# Side-chain requirements of a minibinder for a LexA family protein

The target is a LexA family protein from Rhodocyclales, possibly a single domain of it.

Target sequence: MNKDHLYLAKLRDYYANTGVFPPYSGIAKLIGMRSKGGVSAMVKRLANAGYLDVTSDRRIKPQKSFFERELFDYVQAGLPQSANDTLAEPYSIDEYLINTPSRTVLLTIKGDSMIDAGLMPGDVVIVKKGAPAKAGNIIVAIVDGEYTVKYLEARDGQYYLRPANKAYPEIYARDHLEIFGLVVGSFRKY

Starting binder sequence: MRYQLVFFNDEDEVYSLKTFDVKNNDELKETLRILGGIDPSDFDDDGDFSSEYKKDGVEIVRIE

The two are predicted to dock like this:
């Protein structure tokens, strides 16, 4: 029982690299188990725990908890003083960042016009497509046929785009500004 | 004369805007009918240069 977390970890890595689960004999090899009965028992325990599902033809598929990671309340500088590691809540990165998956796209930031909003070149922004916006929101706009990421702002009832970088001018549409989507988050891989 | 036509949803959120130039109020009314579907009868015929119209998710703002 107390090794199931190690077996789950190996299955997670295998699935991430391949997109499938191996057959039971392949699982035995992956986790170093010589008994097919032991593998079957382990799979049932993981299924009962909500990580896996087993179809009537004995195929294995992932369940919601298979993709979850622990999210801790916070991490202080220095050594954590945690007697309660089990208080971490399960989170899927996808579910945490994205509320409307069917309407969400990812866009890479190419310039530095939003650097003072914390959006660096190479960052990925999470965009809710077709979402309208209020002044103060960060949006992806189509301005006279060209895409840009800026603050949407209003002054005396006139709407315009504001960069988060003093080196760049405010943008006023000559003909048309359409809001492609609302920026609802971002992430950066180092 | 230069105007901005702002489109809102039912929660006063902006999804689109257009800007355009017109020479007089007749041209303004025609442009608003074409671009915004705005009935000219909802609009002051003598048209002061100030814009305070907002109806059915559309706002008109004079910007020049």
């Amino acid at each position: 029982m107390n090794k199931d977390h190690l077996y789950l970890a190996k299955l997670r890595d295998y699935y991430a690299n391949t997109g499938v689960f191996p057959p039971y004999s392949g699982i035995a090899k992956l986790i170093g188990m010589r008994s097919k009965g032991g593998v079957s028992a382990m799979v049932k325990r993981l299924a009962n725990a909500g990580y896996l599902d087993v179809t009537s033809d004995r195929r294995i598929k992932p369940q919601k908890s298979f993709f979850e990671r622990e999210l801790f309340d916070y991490v202080q500088a220095g050594l954590p003083q945690s007697a309660n590691d089990t208080l971490a809540e399960p989170y899927s990165i996808d579910e945490y960042l994205i509320n409307t998956p069917s309407r969400t796209v990812l866009l890479t930031i190419k310039g530095d016009s939003m650097i003072d909003a914390g959006l660096m070149p190479g960052d990925v922004v999470i965009v809710k497509k077709g979402a309208p916006a209020k002044a103060g929101n960060i949006i992806v706009a189509i301005v006279d046929g060209e895409y840009t990421v800026k603050y949407l702002e209003a002054r005396d009832g006139q709407y315009y785009l504001r960069p988060a970088n003093k080196a760049y001018p405010e943008i006023y549409a000559r003909d048309h500004l359409e809001i492609f989507g609302l920026v609802v988050g971002s992430f950066r891989k180092y | 004369m230069r105007y901005q036509l702002v489109f809102f949803n039912d929660e006063d959120e902006v999804y689109s805007l257009k800007t355009f130039d017109v020479k007089n109020n007749d041209e303004l009314k025609e442009t608003l009918r074409i671009l915004g579907g705005i009935d000219p009868s909802d609009f002051d015929d003598d048209g002061d240069f100030s814009s305070e119209y907002k109806k059915d998710g559309v706002e008109i703002v004079r910007i020049e």

All structures and effects described here come from computational prediction, with no laboratory measurement.

## Strands 2 and 4

Following Thr19→Arg, in the binder's second strand, predicted affinity falls below that of the starting design, which remains the template. Thr19 hydrogen-bonds to the backbone of the target loop Ala173–Asp175. Arginine keeps the main-chain bond with Asp175 but reaches instead to target Gln158, Tyr159 and Tyr172, while binder Gln4 loses its hold on Tyr159. A long side chain here may compete with a neighbour for the same surface.

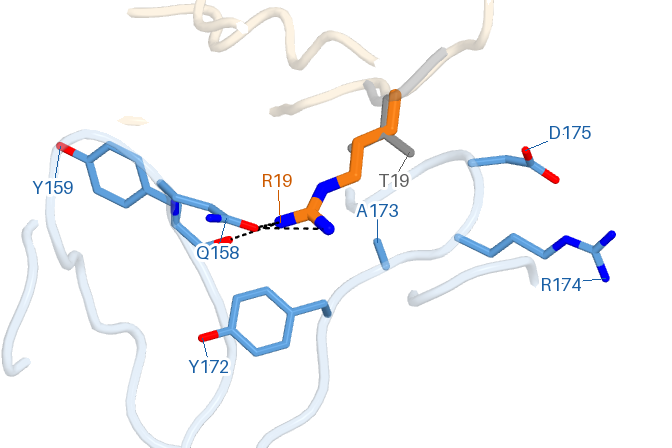
Thr19→Arg, with the old side chain in gray, the new one in orange and target residues, including Gln158, Tyr159 and Ala173–Asp175, in blue. Dashes in these pictures mark polar contacts in a single prediction; the text follows the consensus of the predictions, so the two can differ.

In the Val61→Pro mutant, predicted recognition of the target is poorer than in the template. Val61, in strand 4, rests against target Gly157, and the mutant has no reliable bound model. Proline lacks an amide hydrogen and restricts the backbone, so it may distort the strand.

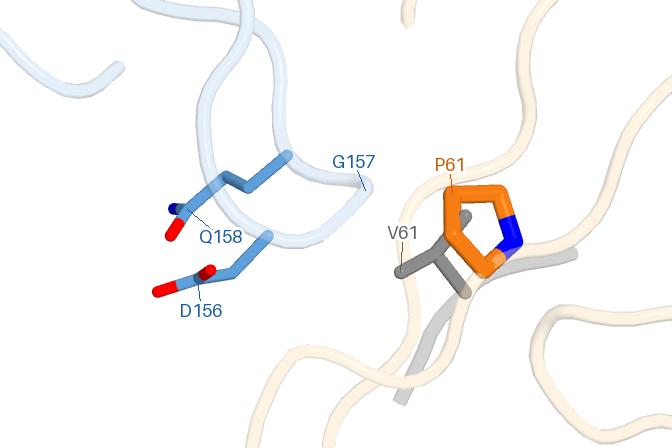
Val61→Pro beside target Asp156, Gly157 and Gln158.

Glu13→Leu, in strand 2, raises predicted binding, and this mutant becomes the template. Glutamate lies against target Pro132 and Lys134; leucine keeps both and adds Ala133, while binder Ser16 gains a hydrogen bond to the backbone of target Leu177. Despite the lysine's charge, this loop seems to suit a nonpolar partner, which can cover the proline ring and the lysine's hydrocarbon stem.

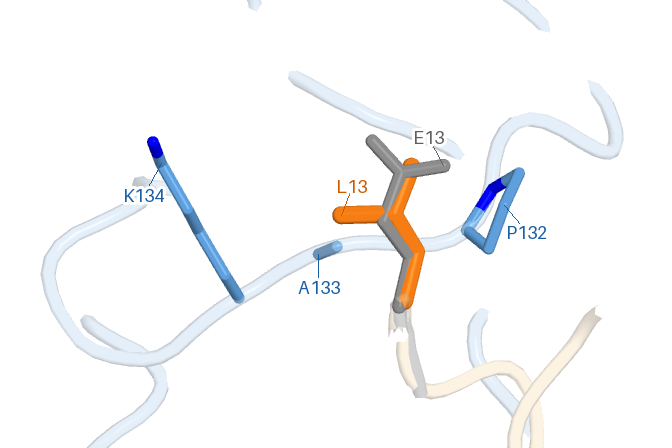
Glu13→Leu beside target Pro132, Ala133 and Lys134.

The binder bearing Thr19→Val + Leu32→Ala is predicted to stick better than the template, and both changes are carried forward. Valine, similar in shape to threonine, gives up a hydrogen bond to the backbone of target Ala173 but nestles against Ala173, Arg174 and Asp175, with the main-chain pairing intact. Position 32, in the binder's helix, has no lasting target contact either way. The fit of valine is a plausible explanation, although neither change is tested alone.

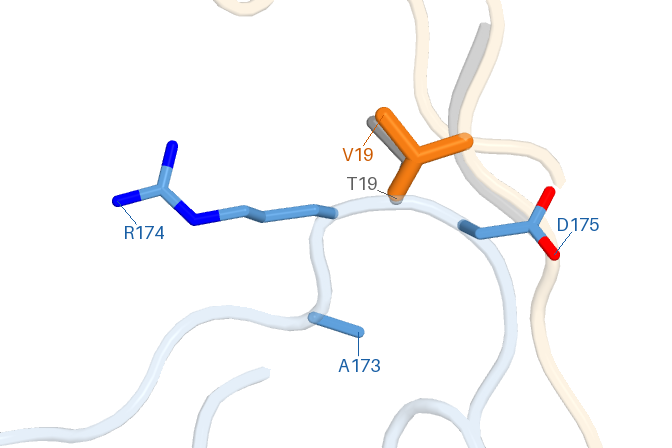
Thr19→Val beside target Ala173, Arg174 and Asp175.

Calculations indicate that Glu59→Leu, in strand 4, is roughly neutral toward complex formation, so the template stands. Glutamate only grazes target Gly157 and Tyr159, whereas leucine settles against Gly157. This added contact appears to be worth little by itself.

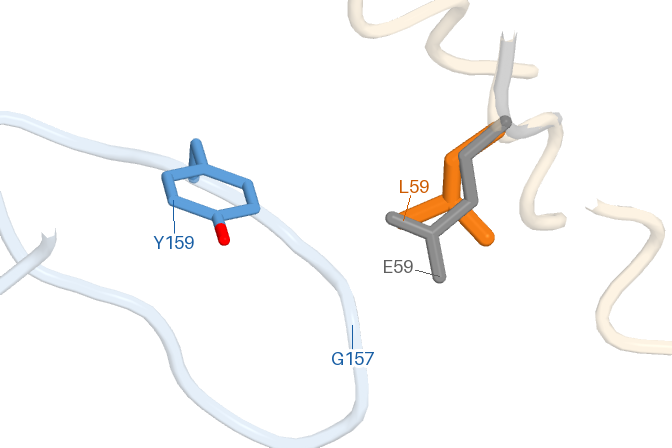
Glu59→Leu beside target Gly157 and Tyr159.

## The surface around target Tyr159 and Leu177

Predicted affinity drops sharply after Arg2→Tyr + Gln4→Gly + Lys18→Arg + Val61→Lys. In strand 1, position 2 loses a faint contact with target Arg174, and glycine gives up Gln4's packing on target Gln158 and Tyr159 and its hydrogen bond to the Tyr159 backbone. Binder Leu17 also leaves Tyr159. Arg18 gains a salt bridge with target Asp175, and Lys61 a hydrogen bond to the backbone of target Asp156, without rescuing the mutant. Glycine, a poor strand former, is a likely but unproven cause.

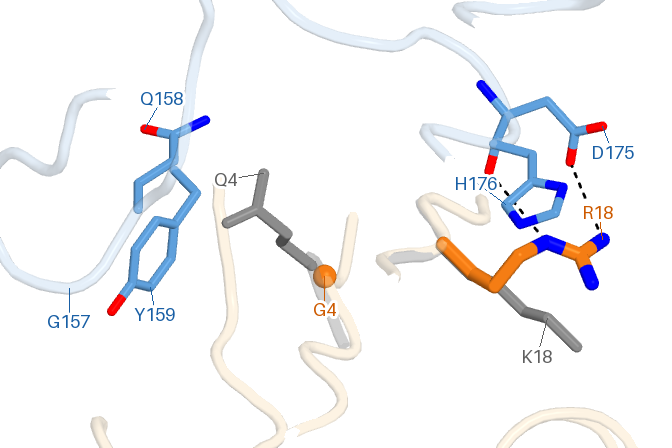
Lys18→Arg and Gln4→Gly with target Gly157–Tyr159, Asp175 and His176.

With Tyr15→Arg + Leu17→Asn, computed recognition is far poorer than in the template, and no dependable complex emerges. In the template, these strand 2 residues pair through their backbones with target Ile179 and Leu177, respectively, and Leu17 also packs against Tyr159 and Leu177. Polar replacements may suit this nonpolar surface badly or weaken the strand, but their effects cannot be separated.

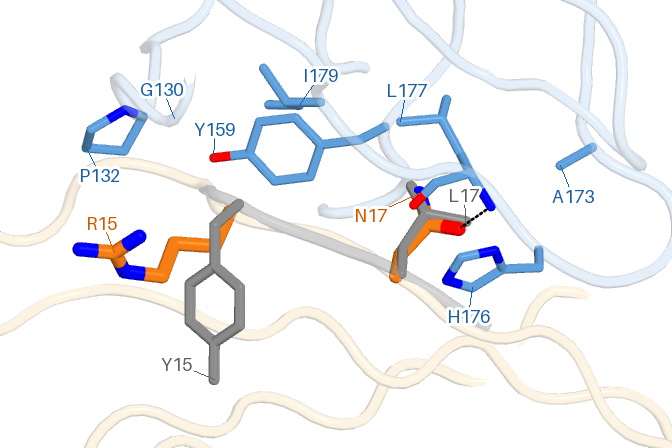
Leu17→Asn and Tyr15→Arg among target residues including Pro132, Tyr159, Leu177 and Ile179.

Val6→Phe + Tyr15→Val sends predicted binding far below the template, again without a trustworthy bound model. Val6, in strand 1, sits against target Tyr159, where a phenyl ring may be too large. Valine could in principle keep Tyr15's backbone bond to target Ile179, but the lost ring may matter in ways the contacts do not show.

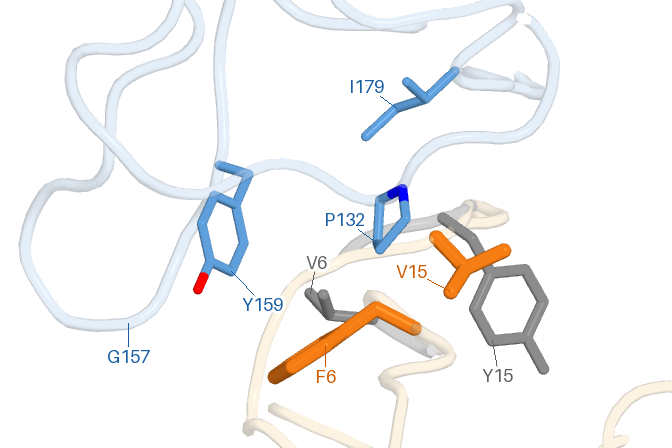
Tyr15→Val and Val6→Phe with target Pro132, Gly157, Tyr159 and Ile179.

The binder carrying Val19→Tyr is expected to hold the target far less well than the template. Tyrosine retains contact with target Ala173 and Asp175 and reaches the backbone of Tyr159 with a hydrogen bond, but it leaves Arg174, and binder Ser16 loses its bond to target Leu177. Together with the arginine result, this suggests that position 19 needs a compact side chain.

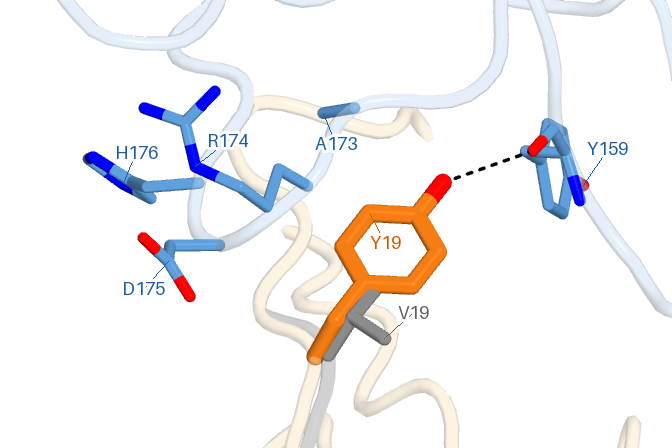
Val19→Tyr beside target Tyr159 and Ala173–His176.

By calculation, Gln4→Asp + Phe8→Leu + Leu13→Phe + Ser16→Met strongly disfavors complex formation. The shorter Asp4 and Leu8, both in strand 1, only brush target Tyr159, which their predecessors pack against, and binder Leu17 loses that contact too. Phe13 touches the same loop residues as leucine, while Met16 trades a hydrogen bond to target Leu177 for packing on His176. Uncovering Tyr159 from several sides may explain the decline.

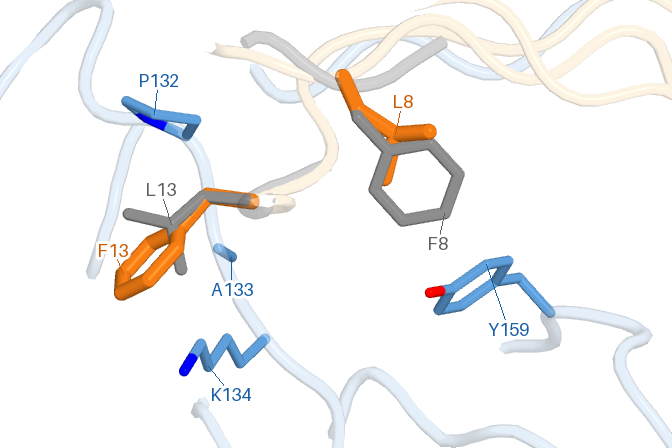
Leu13→Phe and Phe8→Leu with target Pro132–Lys134 and Tyr159.

Predicted affinity increases following Val6→Thr + Leu17→Ala + Asp48→Leu + Glu59→Leu, and this mutant becomes the template. Thr6 still packs on target Tyr159. Ala17 no longer reaches that ring but keeps both its backbone pairing and its packing with target Leu177, so leucine is dispensable in this setting. Leu48, in a binder loop, makes no steady contact, and Leu59 meets target Gly157, as it does when introduced alone to little effect. The contacts do not identify the source of the gain.

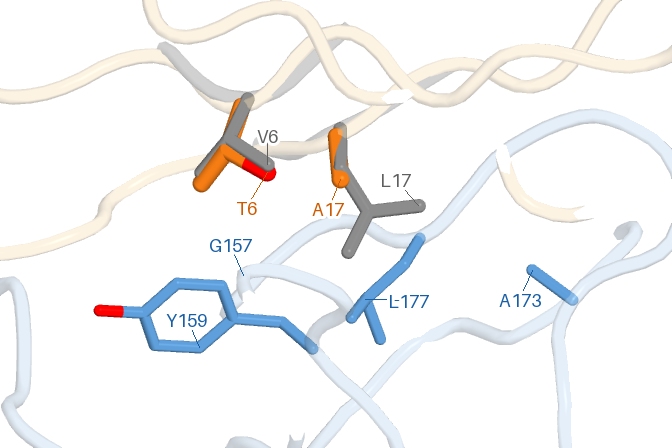
Leu17→Ala and Val6→Thr with target Gly157, Tyr159, Ala173 and Leu177.

In the Thr6→Val + Ser16→Ile + Leu59→Asn + Val61→Tyr mutant, modelled recognition is much poorer than in the template. Val6 keeps target Tyr159, Tyr61 keeps target Gly157, and Ile16, like serine, only skims target His176–Glu178. Asn59 loses Gly157 and binder Val19 loses target Ala173, while binder Gln4 and Tyr15 gain contacts with Tyr159 and Pro132, respectively. These modest shifts do not readily account for so large a fall.

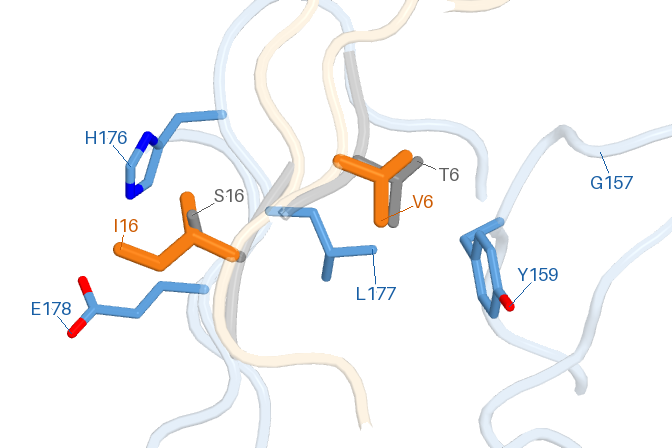
Ser16→Ile and Thr6→Val with target Gly157, Tyr159 and His176–Glu178.

Val14→Met, in strand 2, leaves predicted binding about level, and valine is retained. Methionine preserves the backbone bond with target Ala133 and the packing on Tyr159 and Ile179, and extends to Leu152 and Leu177. However, binder Ala17 and Lys18 lose their packing on target Leu177 and His176, respectively. The hydrophobic patch accepts the longer chain, but gains and losses may cancel.

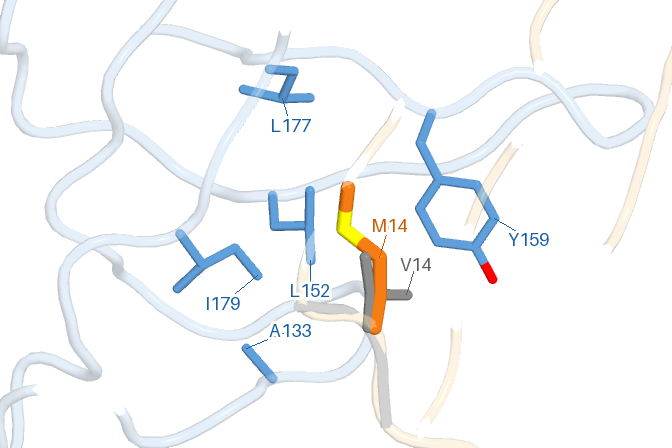
Val14→Met with target Ala133, Leu152, Tyr159, Leu177 and Ile179.

## The binder's helix and loops

The binder bearing Arg33→Leu is predicted to stick about as well as the template, which is kept. Neither side chain at this helical position makes steady contact with the target, consistent with the charge being unimportant to the interface.

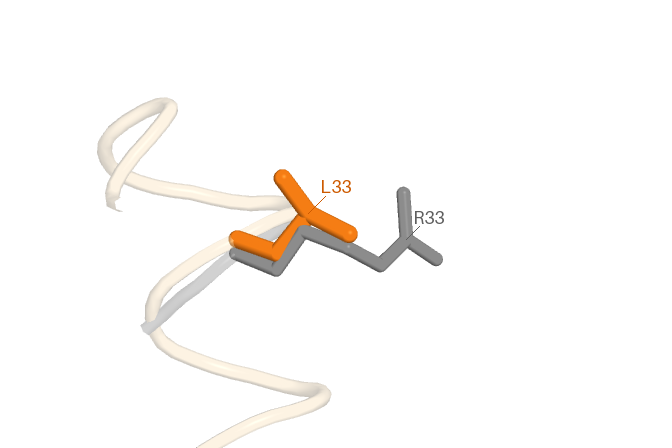
Arg33→Leu, with no target residue near enough to be drawn.

Calculations find Phe43→Ile + Phe49→Ala essentially neutral toward complex formation, and the pair is not adopted. Both are binder loop positions without lasting target contact before or after. Binder Val14 newly touches target Leu152, to no evident benefit. The result says little about what removing two aromatic rings does to the binder's own stability.

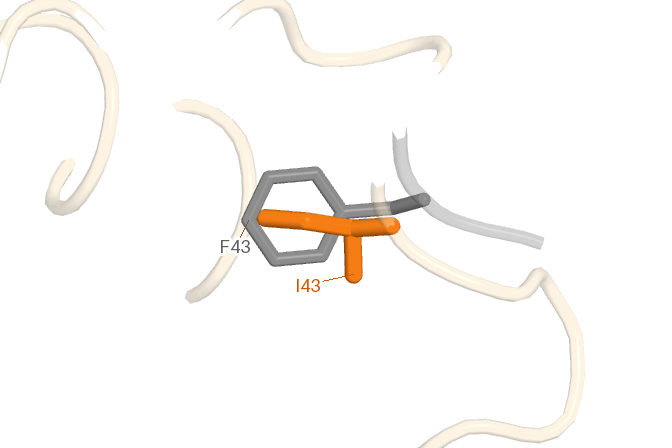
Phe43→Ile, with no target residue within drawing range.

## The paired strand and its flank

Affinity is predicted to decrease steeply after Leu13→Trp + Ala17→Arg + Lys18→Asp + Leu59→Ser, and no convincing bound arrangement is found. In the template, these positions touch target Pro132–Lys134, Leu177, His176 and Gly157, respectively. Tryptophan may be too bulky, arginine brings charge to a nonpolar site, and aspartate could be repelled by target Asp175. Any of these might contribute.

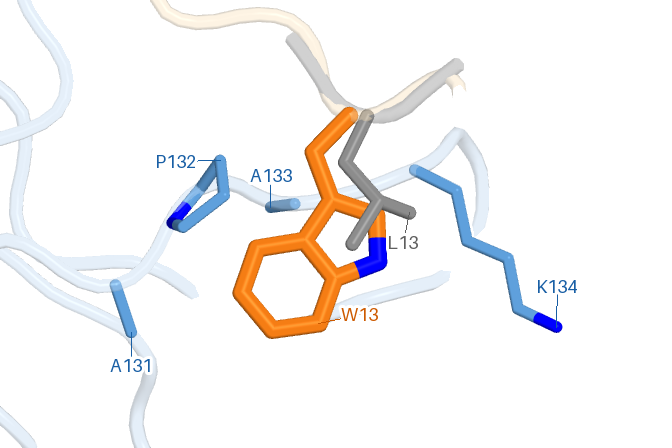
Leu13→Trp beside target Ala131–Lys134, with the mutant laid onto the template's pose.

For Ser16→Ile + Ala17→Asn + Glu52→Thr + Val61→Thr, predicted recognition is far poorer than for the template. Ile16 remains at the margin of the interface, as does Thr52 in strand 3. Asn17 keeps the pairing and packing with target Leu177, and Thr61 adds a hydrogen bond to the backbone of target Gly157. As in the other Ile16 mutant, binder Val19 loses target Ala173 while binder Gln4 and Tyr15 gain contacts, hinting at a shared shift in the pose. Burying a polar asparagine may also be costly, but no cause is isolated.

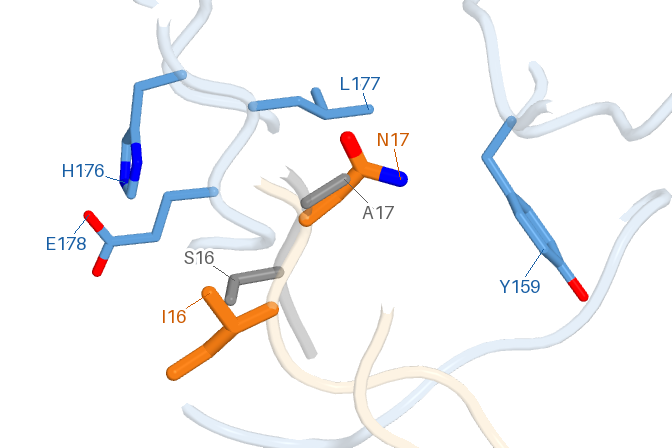
Ala17→Asn and Ser16→Ile with target Tyr159 and His176–Glu178.

## What the target favors

The best design carries Val6→Thr + Glu13→Leu + Leu17→Ala + Thr19→Val + Leu32→Ala + Asp48→Leu + Glu59→Leu. It is predicted to bind far better than the starting design, and its interface is modelled with confidence.

Final binder sequence: MRYQLTFFNDEDLVYSAKVFDVKNNDELKETARILGGIDPSDFDDDGLFSSEYKKDGVLIVRIE

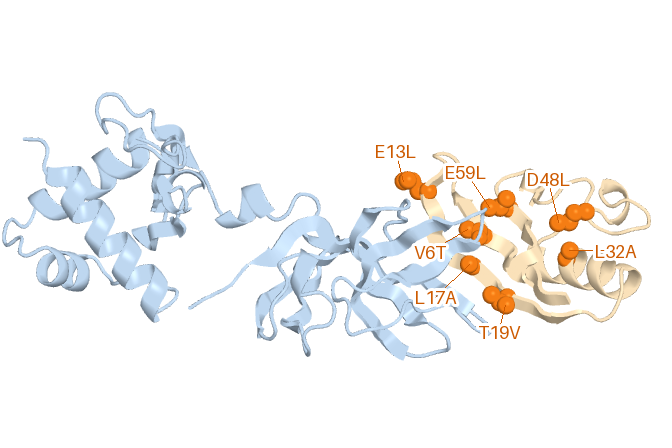
The final complex, with the target in pale blue, the binder in pale orange and side chains that differ from the start as orange spheres.

The predictions favor a binder whose second strand pairs with the target's backbone, joining binder positions 14, 15, 17 and 19 to target Ala133, Ile179, Leu177 and Asp175, respectively. Along this strand they prefer leucine over glutamate at 13, a hydrophobic valine or methionine at 14, nonpolar alanine or leucine at 17, and compact valine or threonine at 19. Beside it, binder Gln4, Phe8 and a small branched residue at 6 engage target Gln158 and Tyr159, while Leu59, Val61 and Ile63 line target Gly157 and Gln158.

The clearest things to avoid, each predicted to weaken binding on its own, are arginine or tyrosine at 19 and proline at 61. Shortening positions 4 and 8, placing aromatics at 6 or 13, replacing Tyr15, enlarging Ser16 and putting polar residues at 17 are also suspect, although these occur only in combination with other changes. Added hydrogen bonds or a salt bridge do not ensure a predicted gain; the favored designs preserve the strand pairing and fit modest, largely nonpolar side chains around it.